Biochemist: The target is an acyl-CoA synthetase from Vibrionaceae: MSFVQRDLNIVVHIHRGKEKHGYELGTRQAWKCGEKAHRVKRIIGVIKGKVTCVIEDVTATLSTVNTNLCHSLDTEGRYIFIGGVCSNEADILVDKHHDLIFQKIKGLGQGHRYFTYDELNVQVRN

The starting minibinder is: SQDEVDFRVLAALTRSALRYGGRPRARRKILEQLDFFERNVRRNPSRLRRRKLRIIRRIRRILRRQ

Co-folded model of the target and the binder:
Amino acid sequence: MSFVQRDLNIVVHIHRGKEKHGYELGTRQAWKCGEKAHRVKRIIGVIKGKVTCVIEDVTATLSTVNTNLCHSLDTEGRYIFIGGVCSNEADILVDKHHDLIFQKIKGLGQGHRYFTYDELNVQVRN
Amino acid sequence: SQDEVDFRVLAALTRSALRYGGRPRARRKILEQLDFFERNVRRNPSRLRRRKLRIIRRIRRILRRQ
């Protein structure tokens, strides 16, 4: 059994963030989420349920003045997702992101949502 | 503390550089993040600022060797 199975994906709605800051920063910055964020290895940005941005191998940390990549808003108390490598609809940089970009994830609510890798694979294959 | 967060950021950027730095487009995006973070480190004094800058230089060396 692989400990990778307990790692999480977080799915976030990025329509407004992408509009203001582009795919990568709109996906990385600054989410009201709890301590489960520390289990996240991959963050996935969706617009109308469609995957438009995937950032592999991220690390969650609390936003500080040094980590506020957008220069725009006081994000104290929120988590940002740093590191890794970002793919988006226009530029896929990680081979396995081809299986995610453009796919629809069904059953999303309005806020962020966590998936294990197995759970996410089921969601995108349907 | 801010120093603890900053060292976690530097560890994450080091891993990204080691894993993805050989890919030119990924390398450019890692450098953009590193440039932004370095500016903030320089603007916000800390007793550990020189140590953070030393790690940043090491990450840049990793990326140049690619």

No binder here has been made or tested; all structures and binding effects are predictions.

With the binder replacements R19L and Q33S, does it become less sticky toward the target?

Structural biologist: Yes, far less sticky, by prediction. In the baseline, R19 forms a salt bridge with target D57, and Q33 hydrogen-bonds to target E24. The variant cannot be placed reliably, and either change could be responsible.

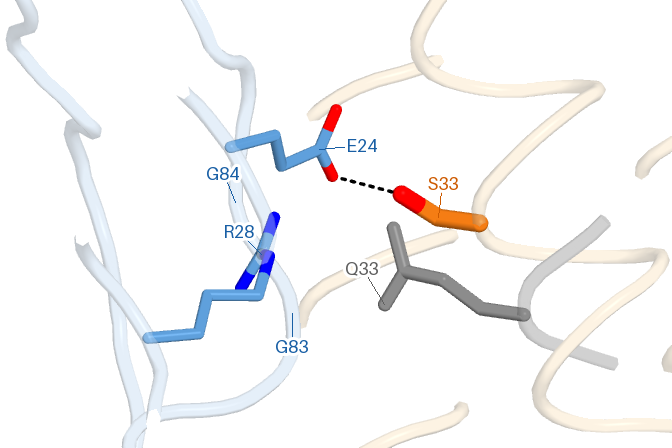
Q33S near target E24, R28, G83 and G84, with the old side chain gray, the new orange and target residues blue. Only one of the repeated predictions is pictured each time, with dashes for its possible hydrogen bonds; the text goes by what most predictions agree on, which may be fewer bonds.

Biochemist: Would L13F with R15L loosen its grip?

Structural biologist: No, the predicted grip stays about the same, and the baseline stands. Binder position 13 makes no lasting contact either way. R15's hydrogen bond to target T59 disappears, suggesting it is dispensable.

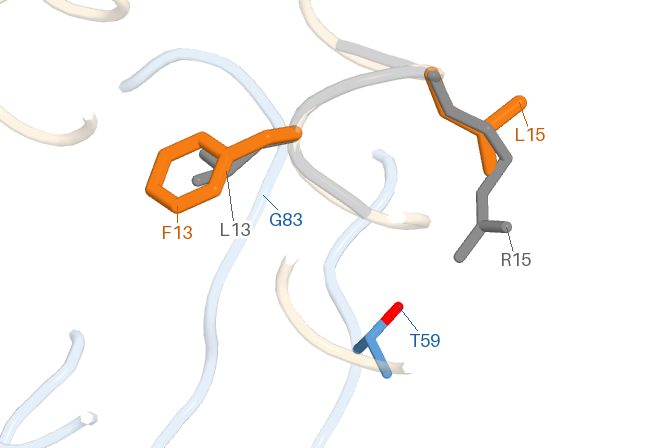
R15L and L13F with target T59 and G83.

Biochemist: Is complex formation favoured or disfavoured by D6A with F37G?

Structural biologist: Strongly disfavoured in the model. D6 and F37 meet target N66 from the first and second helices, D6 with a hydrogen bond. No dependable pose emerges; the smaller residues may give up those contacts, and glycine can destabilize a helix.

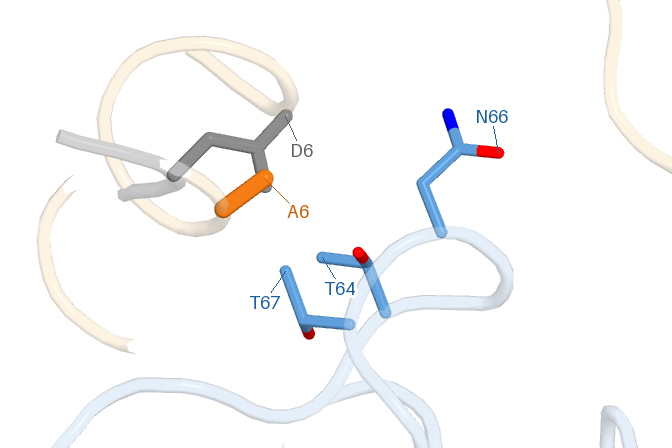
D6A beside target T64, N66 and T67.

Biochemist: Do R19H and R23V make the binder less sticky?

Structural biologist: Yes, it is predicted to be less sticky. Histidine only grazes target D57, losing the salt bridge, and valine drops the binder loop's hydrogen bond to target L93's backbone. Binder Q2 gains contact with target N66, apparently without compensating.

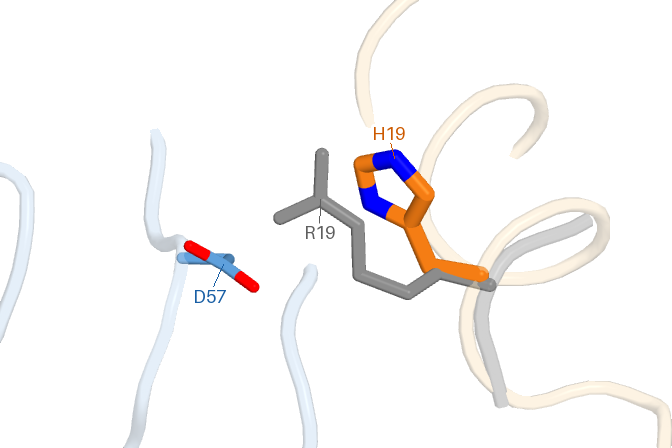
R19H beside target D57.

Biochemist: Would a variant with R8Y and F36T lose grip?

Structural biologist: Yes, its modelled grip loosens. F36 lies against target N68, L69 and H71, while threonine reaches only L69. Binder position 8 also loses a faint contact with target I82, so the blame cannot be divided.

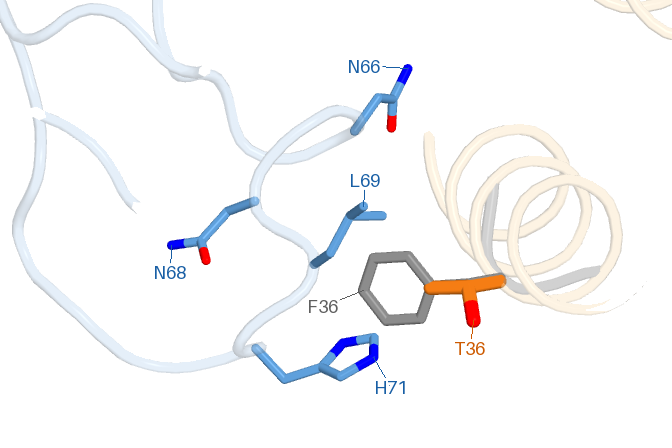
F36T near target N66, N68, L69 and H71.

Biochemist: Do A12Q and R25W favour or disfavour the complex?

Structural biologist: They heavily disfavour it in the prediction, leaving no trustworthy pose. Glutamine may crowd the spot where A12 meets target I82. R25 rests on target D91 and L93, and tryptophan cannot replace its salt bridge to D91.

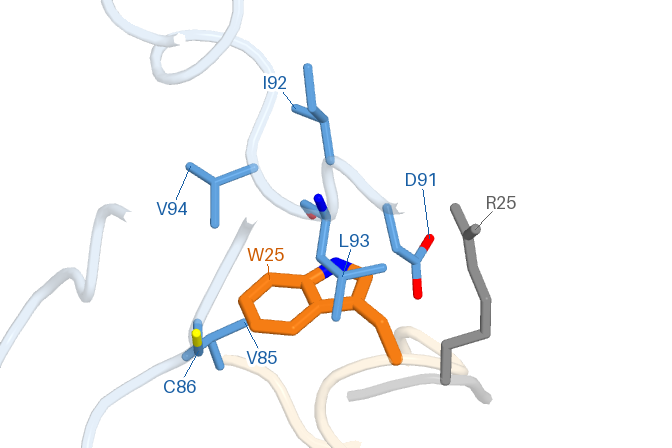
R25W overlaid on the baseline pose near target D91, I92 and L93.

Biochemist: With R8T and K29R, is the binder less sticky?

Structural biologist: No, it is predicted to be stickier, and both replacements enter the baseline. On the second helix, position 29 trades packing against target L93 for a hydrogen bond to target C86's backbone, perhaps through arginine's longer reach. Position 8 brushes target T59 and T61 instead of I82, and may also contribute.

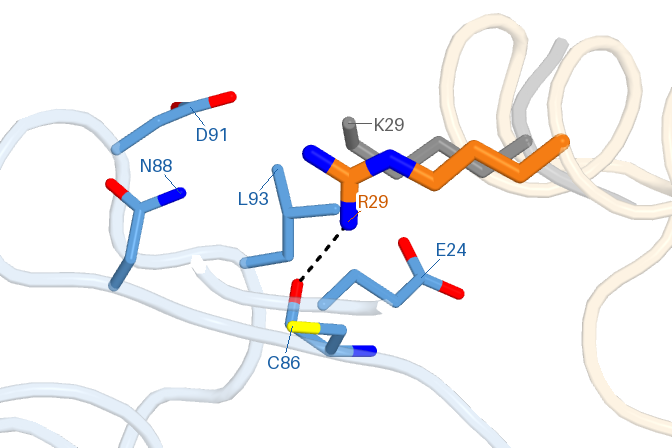
K29R among target E24, C86, D91 and L93.

Biochemist: Would F36D with Q66A cost it grip?

Structural biologist: No, the computed grip tightens, and both are carried forward. D36 keeps contact with target L69 but loses N68, while the binder's last residue has no stable contact before or after. The contacts don't explain this gain.

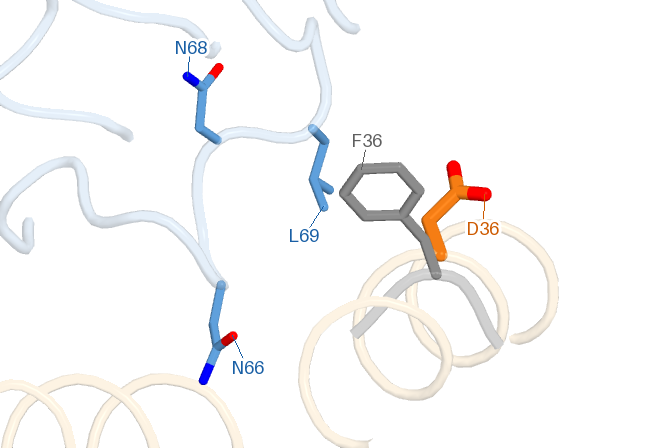
F36D beside target N66, N68 and L69.

Biochemist: Is association favoured or disfavoured by V5D with N40L?

Structural biologist: Strongly disfavoured, the model says, with no reliable pose. V5 sits against target T61 and T64, where burying a charge could be costly. Leucine also lacks the amide with which N40 hydrogen-bonds to target N66's backbone.

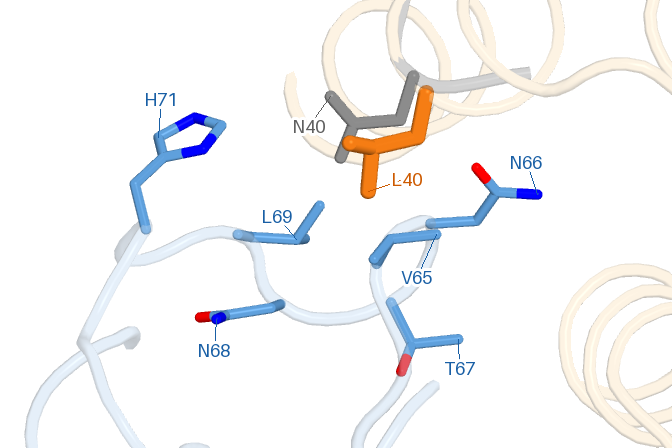
N40L overlaid on the baseline pose near target N66, T67, N68 and L69.

Biochemist: And does N40L with D35N make it less sticky?

Structural biologist: Yes, much less, as predicted. L40 touches target N66 and N68 but forfeits the backbone hydrogen bond; position 35 has no lasting contact either way. Binder D6 lets go of target N66, and binder S16 stops packing against target G83, though binder A26 gains target V85.

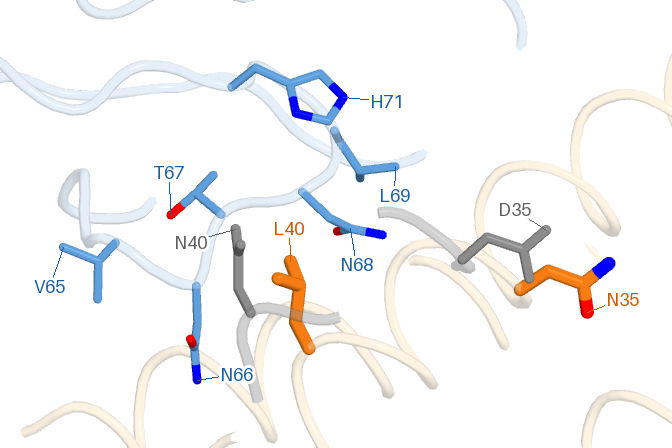
N40L and D35N with target N66, T67, N68 and L69.

Biochemist: Would Q2L with V41S weaken its hold?

Structural biologist: Yes, the predicted hold weakens greatly. Position 2 moves from target N66 to T64, and position 41 loses its light touch on N66. The binder shifts, shedding contacts with target T61, D91 and E24, so these residues may help position it.

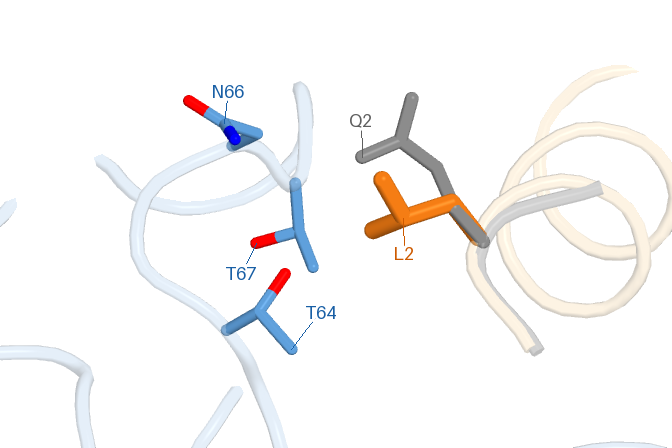
Q2L near target T64, N66 and T67, with the baseline overlaid on the new pose.

Biochemist: Do A26M and F37T favour or disfavour complex formation?

Structural biologist: They are expected to disfavour it sharply. A26 just reaches target V85 and L93, and F37 leans on target N66. The variant's placement is uncertain, but methionine may be too bulky, or threonine too small.

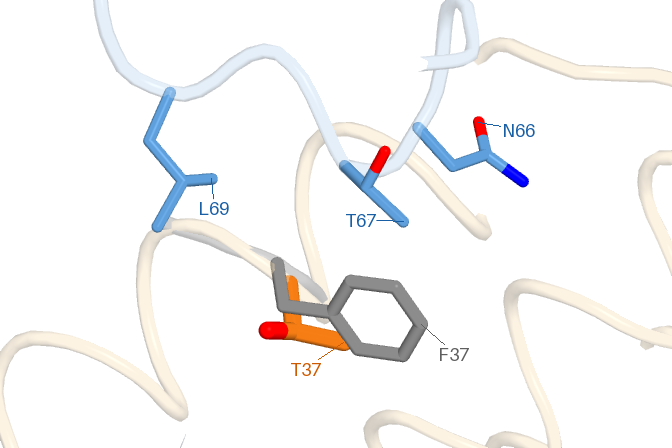
F37T overlaid on the baseline pose near target N66, T67 and L69.

Biochemist: Is the binder less sticky with R15L and Y20L?

Structural biologist: Yes, far less in the prediction, with no convincing pose. Losing R15's bond to target T59 seems tolerable from the earlier trial, so suspicion falls on Y20. It hydrogen-bonds to target D57 and lies against D57, G84 and V85; leucine has neither its hydroxyl nor its ring.

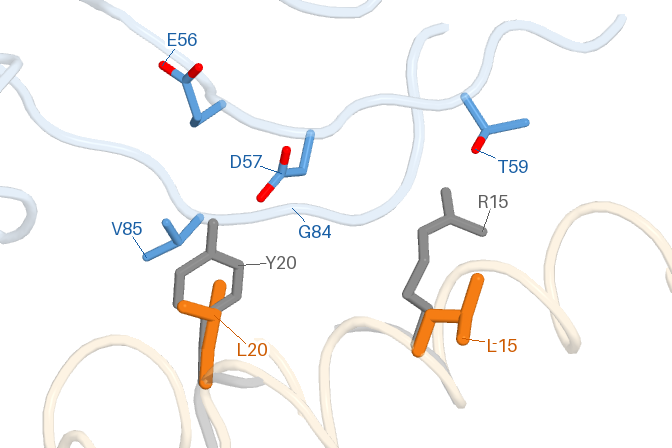
Y20L and R15L overlaid on the baseline pose near target D57, T59, G84 and V85.

Biochemist: Would it lose grip with L13F and N44K?

Structural biologist: Yes, the modelled grip loosens greatly. Lysine still touches target N66 but loses N44's hydrogen bond, and position 13 no longer grazes target G83. Packing at target T61, G83 and D91 thins, despite a gain at V85. L13F's earlier tolerance points tentatively to N44K.

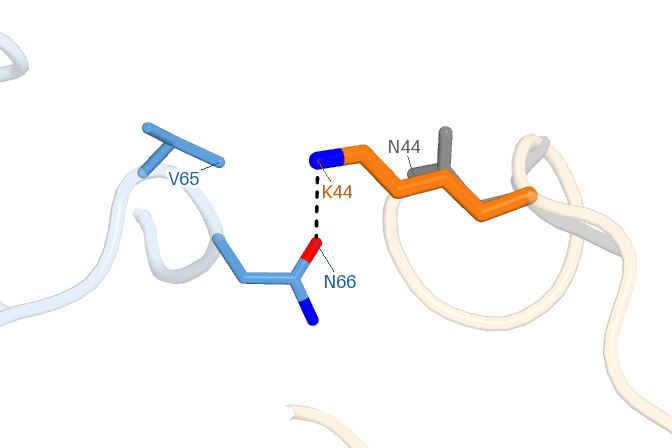
N44K near target V65 and N66, with the baseline overlaid on the new pose.

Biochemist: Is the complex favoured or disfavoured by V9M with Y20F?

Structural biologist: Heavily disfavoured by prediction, with the pose unresolved. Phenylalanine lacks the hydroxyl for bonding to target D57, again suggesting that it matters. However, methionine might also fit poorly where V9 meets target I82.

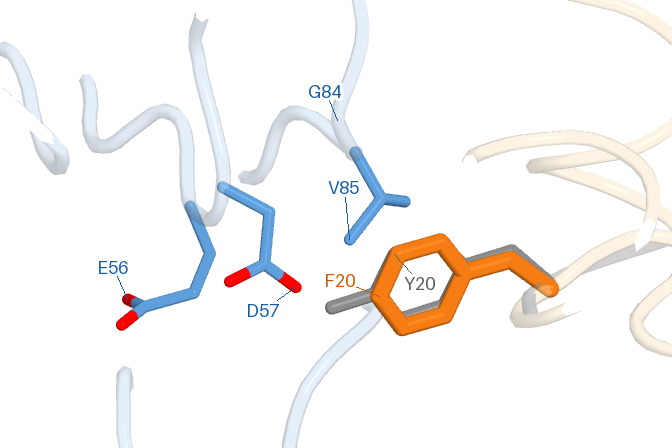
Y20F overlaid on the baseline pose near target D57, G84 and V85.

Biochemist: Do R25K and F37I reduce stickiness?

Structural biologist: Yes, predicted stickiness falls steeply. The binder sits differently: position 25 leaves target D91 and L93 for a salt bridge with E19, and position 37 moves from target N66 to N68. Preserving charge and hydrophobicity seems insufficient here.

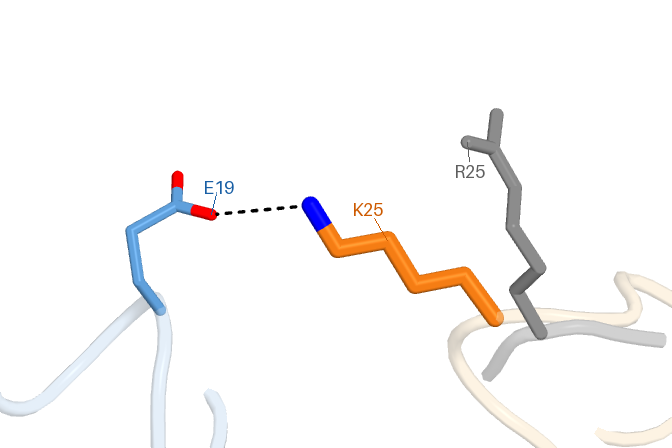
R25K near target E19, with the baseline overlaid on the new pose.

Biochemist: Would N40L with K52I loosen the grip?

Structural biologist: No, the predicted grip tightens, and this becomes the baseline. L40 exchanges the backbone hydrogen bond for packing along target N66, T67, N68 and L69. Position 52, on the third helix, loses a faint contact with target N66. Binder R25 and Q33 gain backbone hydrogen bonds to target I92 and G83, respectively, while some packing elsewhere goes. Given the other N40L trials, leucine's value seems to depend on the accompanying replacement.

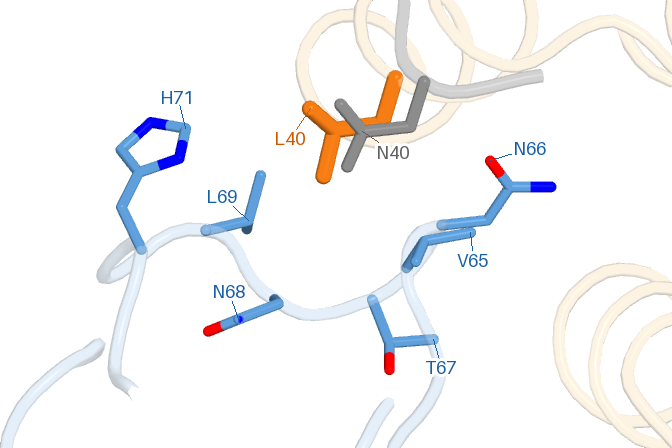
N40L beside target N66, T67, N68 and L69.

Biochemist: Is complex formation favoured or disfavoured by T8I with R29Y?

Structural biologist: Strongly disfavoured in the model. Position 8 still only skims the target. R29 by now forms a salt bridge with target D91, which tyrosine swaps for hydrogen bonds to target E24 and R28 and broader packing. Losing that charge pair, and binder Q33's bond to target G83, may outweigh the gains.

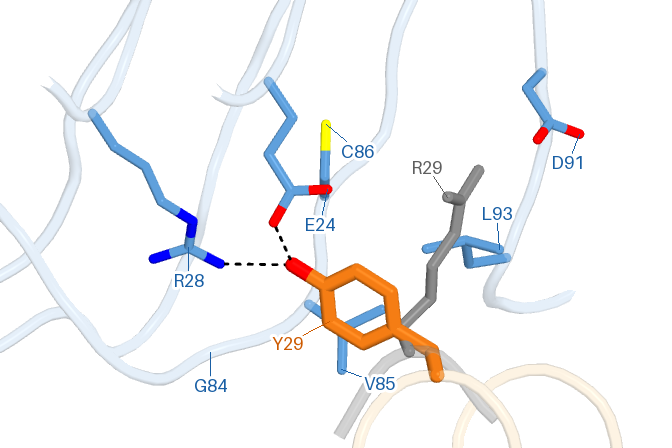
R29Y among target E24, R28, V85, D91 and L93.

Biochemist: Which design is best overall?

Structural biologist: The one carrying R8T, K29R, F36D, N40L, K52I and Q66A. It is predicted to bind far better than the start, with a confidently modelled interface: SQDEVDFTVLAALTRSALRYGGRPRARRRILEQLDDFERLVRRNPSRLRRRILRIIRRIRRILRRA

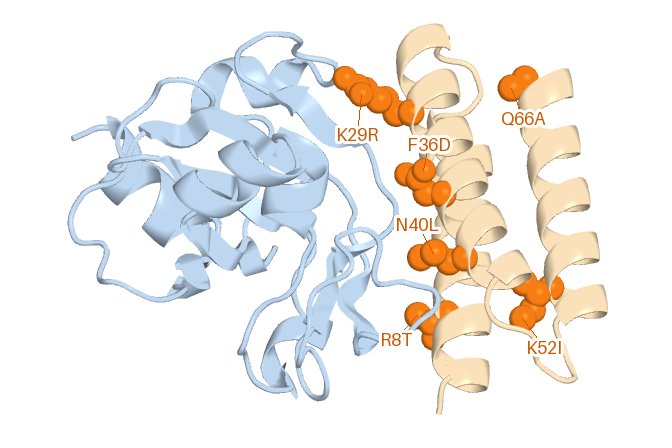
The final complex, with the target pale blue, the binder pale orange and side chains that differ from the start as orange spheres.

Biochemist: What does this target want from a binder?

Structural biologist: The predictions favour arginines facing its aspartates: binder R19 at target D57, and binder R25 and R29 at target D91. On the first helix, they favour tyrosine at 20 for target D57 and V85, and compact nonpolar residues at 5, 9 and 12 against target T64 and I82. The target loop around N66 suits hydrogen-bonding partners at binder 6 and 44, alongside hydrophobic binder F37, V41 and, together with I52, L40. Position 36 needs no aromatic ring.

They argue against removing those charge pairs or the tyrosine hydroxyl, enlarging binder positions 9, 12 or 26, and stripping contacts from target N66. Because the replacements come in pairs, each single-position preference remains an inference.